Side-chain changes in a nanobody against a Bacteroidota acylphosphatase

The nanobody covers a patch of Bacteroidota acylphosphatase made of a helix, a beta strand and the loop that joins them. The helix mixes charged and hydrophobic side chains, the loop carries an arginine, and the strand offers backbone groups for hydrogen bonding.

Target sequence: MAQRSVHIIVTGRVQGVGYRWFVTQKAADYKITGWVRNLPDQNIEIVAHGTKPDMEVFIDWVKIGPTRARVLSVSVSDFVTESIPDSFSVR

Starting nanobody: EVQLVESGGGTVQPGGSLRLSCEVSGTGFTISSMGWDRQAPGKQRELVATITNRGNTLYADSVKGRFAISRDKDKNTVYLEMNNLKPEDTAVYYCDVIIKYANKDTYDRSWGQGTQVTVSS

Computed backbone of the complex, before any changes:
Amino acid sequence: MAQRSVHIIVTGRVQGVGYRWFVTQKAADYKITGWVRNLPDQNIEIVAHGTKPDMEVFIDWVKIGPTRARVLSVSVSDFVTESIPDSFSVR
Amino acid sequence: EVQLVESGGGTVQPGGSLRLSCEVSGTGFTISSMGWDRQAPGKQRELVATITNRGNTLYADSVKGRFAISRDKDKNTVYLEMNNLKPEDTAVYYCDVIIKYANKDTYDRSWGQGTQVTVSS
């Protein structure tokens, strides 16, 4: 299966609303590895690795977020790497 | 530019039903997901339901089992069937969509002007 790696910036009311936990659960559901962290500017940063089909579904959920979040904008940028982690963590 | 037109709001008694619809129009973008938010007086706006292009749905706990979201991809229209309505469902309901303009690098959420739903005895 084709591998895909993405860098994601999530903008909106997305910190303090359970967003990182939500992302961690979806990463587990779709076998995504990488990490999620809060940024100083109140945004969320995600680096994710997985198969193309699983990534497409994962990104759908990232765009929605948990019900307490208010996602306004999502930037998704593909990149190439050979350094793929084996887990998904909160940084 | 995206345009969103909500319809179907109104006043019903407790236990009643309403069907909201939202037609999305415009050019130069694709729709990633469609859904509904609501805002009751004095409360923060909350997500009610959303449906992705792949058919995955998310519902707020307070409406699970009573509300059903669906869409017509051919008409870019999203529906919310609201059954067994309660006074606490009284709010302005907003259509929301997540879109990707061809000339932008982001997926952005847009909202309509809202339609009032009132549940009163």

All structures here are computer models, and each effect on binding is predicted by scoring them, not measured. Residues are numbered sequentially along each chain, not by an antibody scheme. At the start, the binder's CDR2 lies against the helix and its CDR3 runs along the strand. Each variant is made from the baseline, the best design so far, and compared with it.

1. Y107W, in CDR3, ranks higher and becomes the baseline. Tyrosine rests against target K63 and V76 and forms a backbone hydrogen bond with V74. Tryptophan keeps the K63 and V74 contacts but gives up V76, while binder S32 now also packs against K63. The larger ring may help enclose the lysine's hydrocarbon stem.

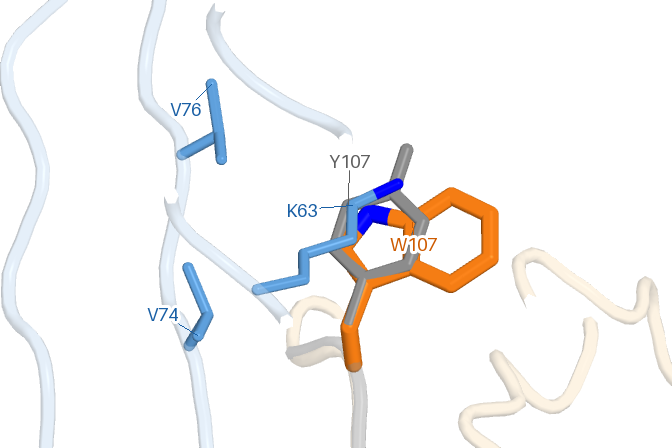
Y107W beside target K63, V74 and V76, with the old side chain gray, the new one orange and target residues blue. In every panel, a dashed line is a polar contact in that particular model; the description keeps to bonds found in a majority of the models.

2. N56I in CDR2, with I98L and D105N in CDR3, is superior by the score, and all three are carried forward. Asparagine 56 touches target W61, whereas isoleucine covers both D60 and W61, a plausible gain in nonpolar packing on the helix. Binder L98 stays against target K63, and N105 only grazes the strand. No single change can take the credit.

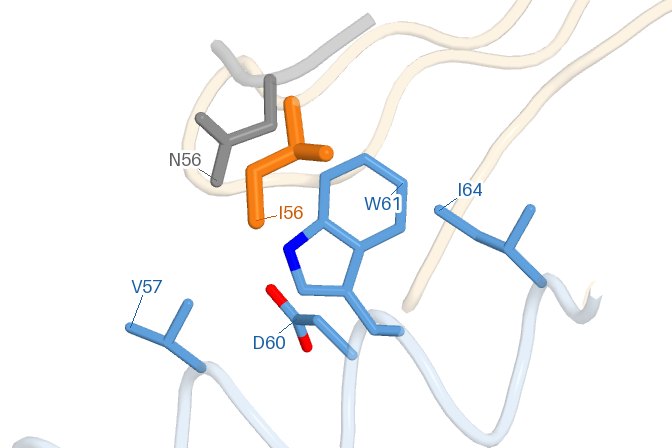
N56I near target V57, D60, W61 and I64.

3. With D108F and R109Q in CDR3, the design ranks far lower. Binder R109 donates hydrogen bonds to the backbone of target K63 and V71; the shorter glutamine loses both, though it holds on to L72. Phenylalanine replaces a hydrogen bond to target S73 with packing, and the salt bridge from binder D96 to target R70 also disappears.

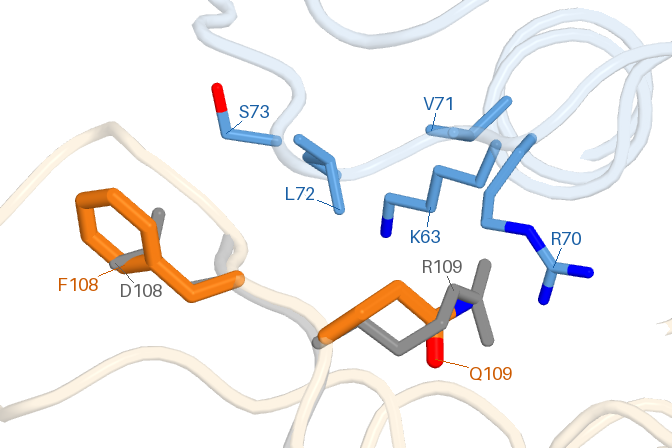
R109Q and D108F with target K63, R70, V71, L72 and S73.

4. The CDR2 changes T52W, I56G and Y59H rank far worse. Tryptophan adds contact with target W61, but glycine has no side chain to replace isoleucine's packing on D60 and W61. Position 59 has little contact to lose. Adding bulk at one spot and removing it at another may spoil the loop's fit to the helix.

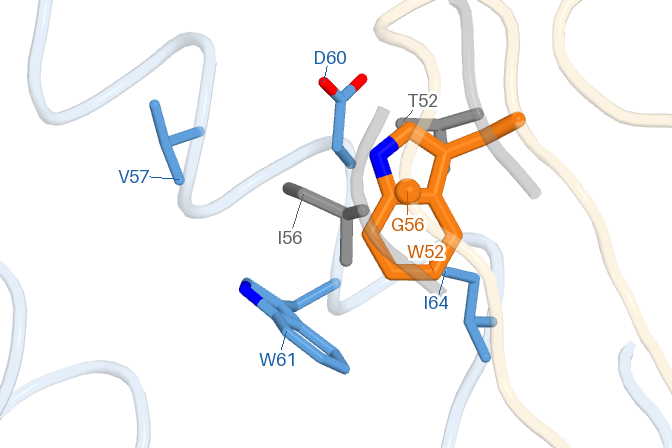
T52W and I56G beside target V57, D60, W61 and I64.

5. S32G, in CDR1, ranks about level, so the baseline stays. Serine's hydrogen bond and packing with target K63 dwindle to a glancing contact. New contacts elsewhere, including a hydrogen bond from binder T52 to target D60, may compensate.

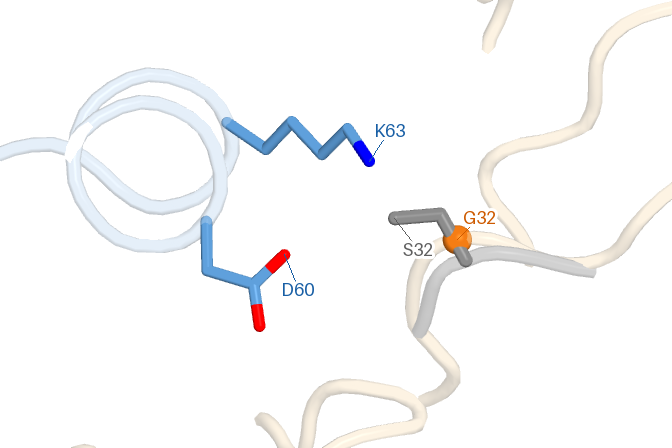
S32G near target D60 and K63.

6. T106I, in CDR3, leaves the rank essentially unchanged and is not kept. Isoleucine extends the packing from target S75 to S73, but binder W107 and D108 lose their hydrogen bonds to S73. Gain and loss appear to cancel.

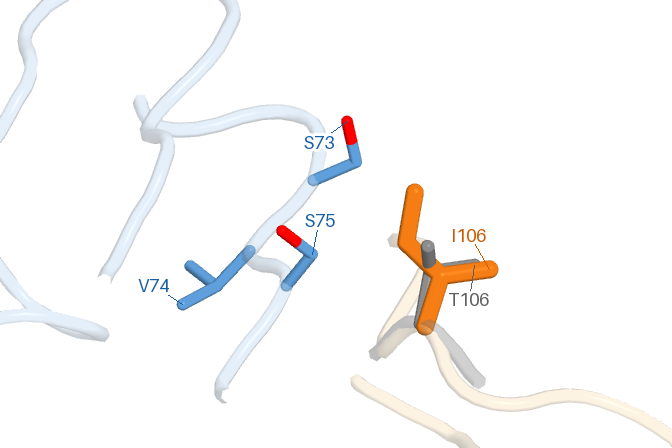
T106I alongside target S73, V74 and S75.

7. Combining T52W, D96W and N105V gives a variant far inferior by the score. Tryptophan 52 touches more of the helix, and valine 105 only brushes the strand. Target R70, however, loses its salt bridges to both D96 in CDR3 and D37 in the framework, and now lies against the binder's positive R45. The added packing probably cannot repay that loss of charge pairing.

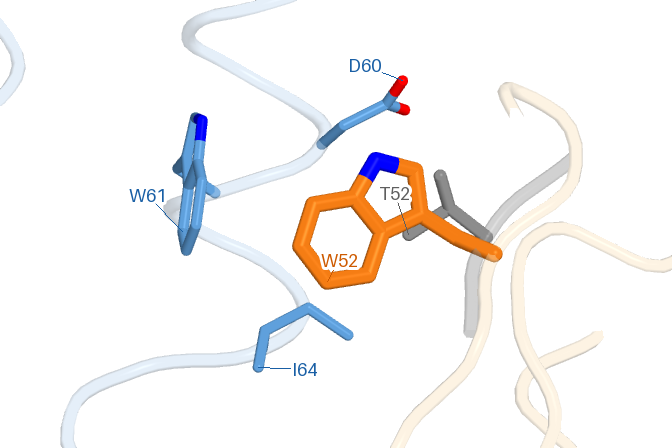
T52W with target D60, W61 and I64.

8. I56P, N105I and R109K together rank far lower. Lysine keeps the charge and the hydrogen bond to target V71, but misses the K63 backbone, which arginine's forked tip can reach at the same time. Proline drops the contact with target D60, and binder D96 loses its salt bridge. A new backbone bond from I105 to target V76 does not rescue the combination.

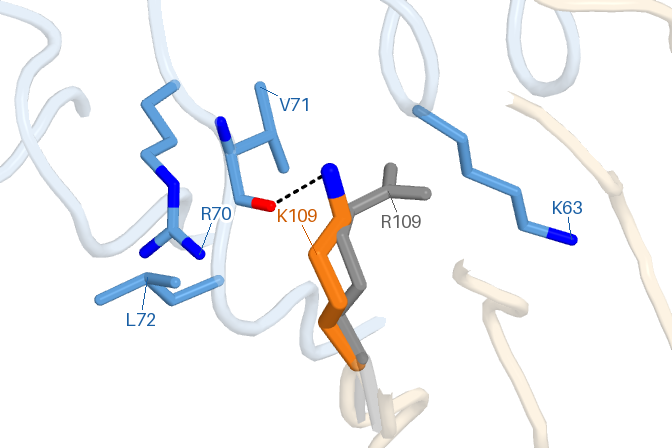
R109K among target K63, R70, V71 and L72.

9. The variant with S32L, L58V and D108Q, one change in each CDR, ranks far worse. Leucine cannot make serine's hydrogen bond to target K63, and glutamine loses aspartate's bond to S73. At position 58, the shorter valine keeps target I64 but trades T67 for W61. Any of these could contribute to the drop.

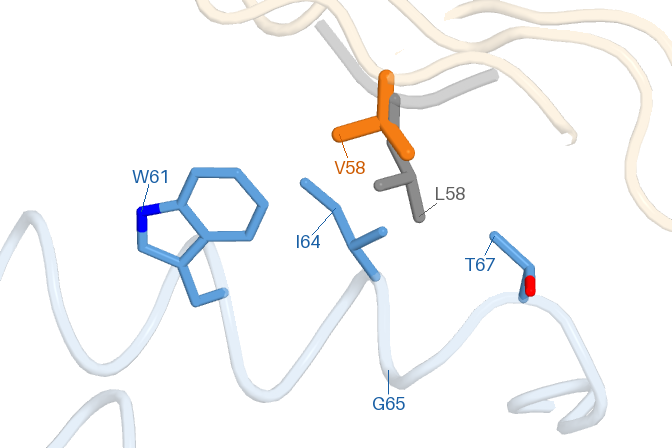
L58V near target W61, I64, G65 and T67.

10. I56G, D108K and R109Q are, as a set, far inferior by the score. The binder cannot be placed reliably on the target, so its new contacts are unknown. The replaced side chains contact both helix and strand, and disturbing both at once may be the cause.

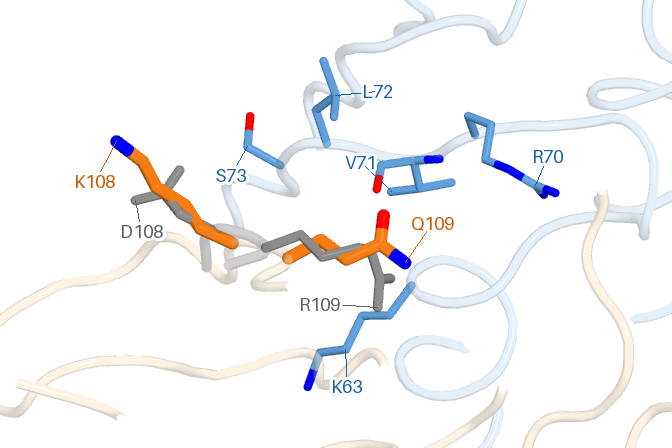
R109Q and D108K with target K63, R70, V71, L72 and S73.

11. I56L with T106I ranks on a par with the baseline, and neither is adopted. Leucine covers target D60 and W61 as isoleucine does, suggesting that either suits this spot. T106I repeats its exchange of hydrogen bonds for packing at target S73.

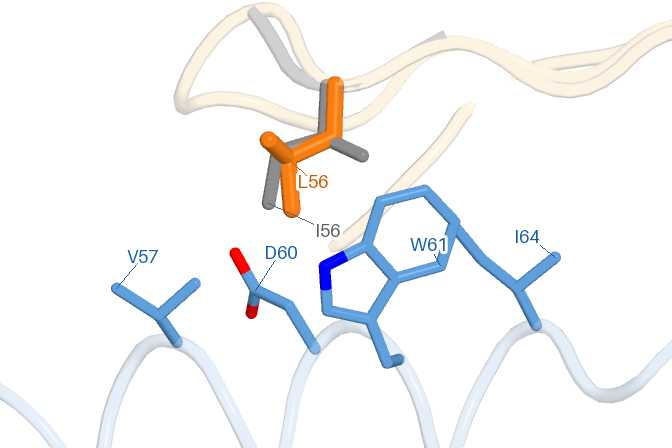
I56L beside target V57, D60, W61 and I64.

12. D96E makes no real difference to the rank, and aspartate stays. Glutamate is one carbon longer but preserves the salt bridge to target R70, so charge seems to matter more here than exact length.

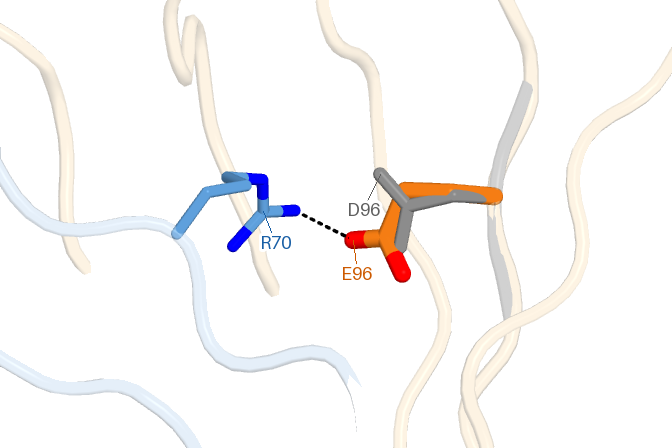
D96E next to target R70.

13. I99T and D108I, both in CDR3, rank better and enter the baseline. Position 99 has no lasting target contact before or after, and isoleucine 108 gives up the hydrogen bond to target S73, merely skimming L72 and S73. The gains lie nearby: binder N105 now hydrogen-bonds to target V76 and S77, and binder T106 to S75. CDR3 may settle better along the strand, though the changed residues' own contacts do not explain why.

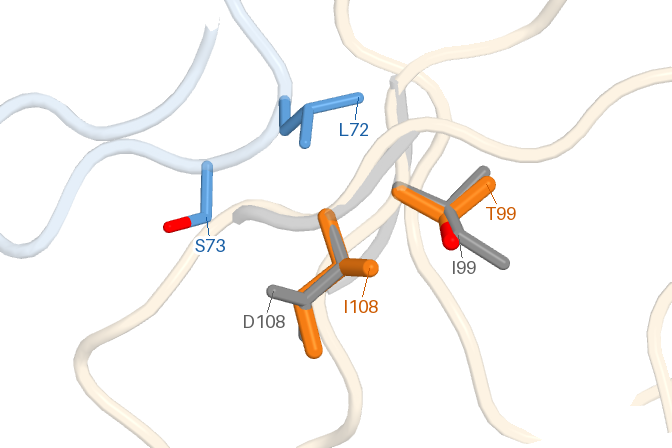
D108I and I99T with target L72 and S73.

14. D96V ranks lower. Valine cannot pair with target R70, which also loses its salt bridge to binder D37 and its packing with L47. Set beside the tolerated D96E, this single change argues for an acid at position 96.

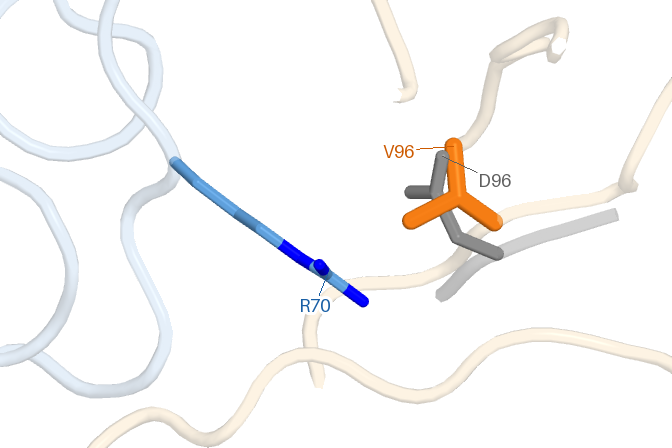
D96V next to target R70.

15. With S32A, T57I and N105P, the rank holds about steady and the baseline stands. Alanine still lies against target K63, and position 57 remains at the fringe of W61. Proline keeps the backbone bond to target V76. Hydrogen bonds to K63, S75 and S77 are lost, so these appear dispensable.

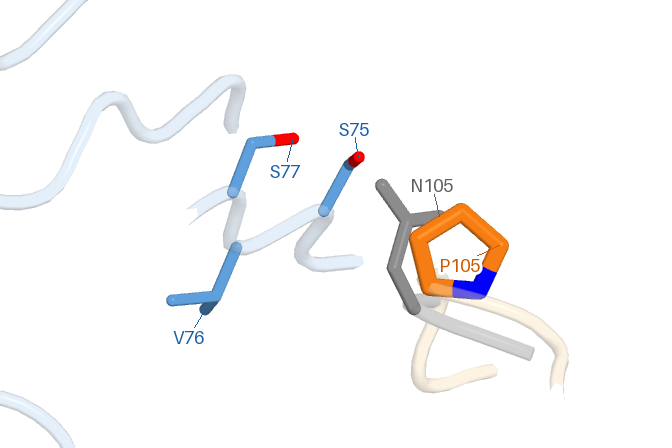
N105P alongside target S75, V76 and S77.

16. R54V in CDR2, paired with D96N, is inferior by the score. Valine forfeits arginine's salt bridges to target E56 and D60. Asparagine, similar to aspartate in shape but neutral, loses target R70. Charge pairing goes at two sites, and their shares of the cost cannot be separated.

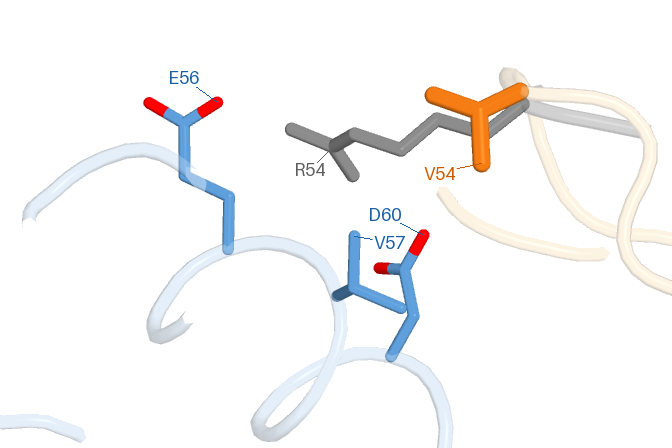
R54V near target E56, V57 and D60.

17. I56V plus T106N ranks worse. The smaller valine touches target W61 but no longer D60, and binder R54 loses its packing on D60 too. Asparagine stays against target S75 without the hydrogen bond. Since variant 15 tolerates losing that bond, thinner packing on the helix is the likelier cause.

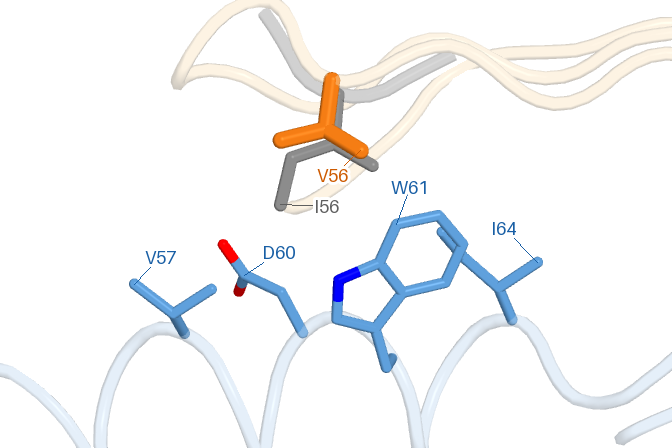
I56V beside target V57, D60, W61 and I64.

The best design is variant 13, which carries N56I, I98L, I99T, D105N, Y107W and D108I. It ranks far higher than the start, and its interface is predicted with confidence.

Final nanobody: EVQLVESGGGTVQPGGSLRLSCEVSGTGFTISSMGWDRQAPGKQRELVATITNRGITLYADSVKGRFAISRDKDKNTVYLEMNNLKPEDTAVYYCDVLTKYANKNTWIRSWGQGTQVTVSS

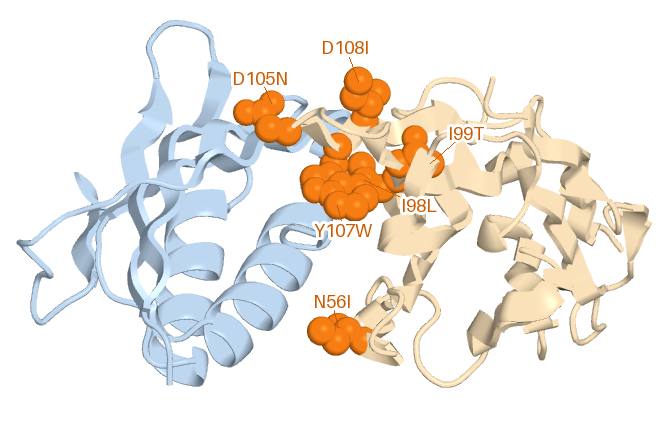
The whole final complex, with the target pale blue, the binder pale orange and side chains that differ from the start as orange spheres.

On the target's helix, the predictions favor binder R54 facing the acidic E56 and D60, isoleucine or leucine at 56 covering D60 and W61, and tryptophan at 107 against K63. At the loop, they favor an acid at binder position 96 to pair with target R70, and arginine at 109 to bridge the backbones of target K63 and V71. Along the strand, they favor CDR3 backbone hydrogen bonds to target L72, V74 and V76, with some freedom of side chain at binder positions 105 and 106. Small residues serve at position 32.

The clearest thing to avoid for predicted binding is losing the acid at 96. Replacing R54 or R109, shrinking residue 56 or 58, and putting tryptophan at 52 also look unfavorable, although that evidence comes only from combined changes.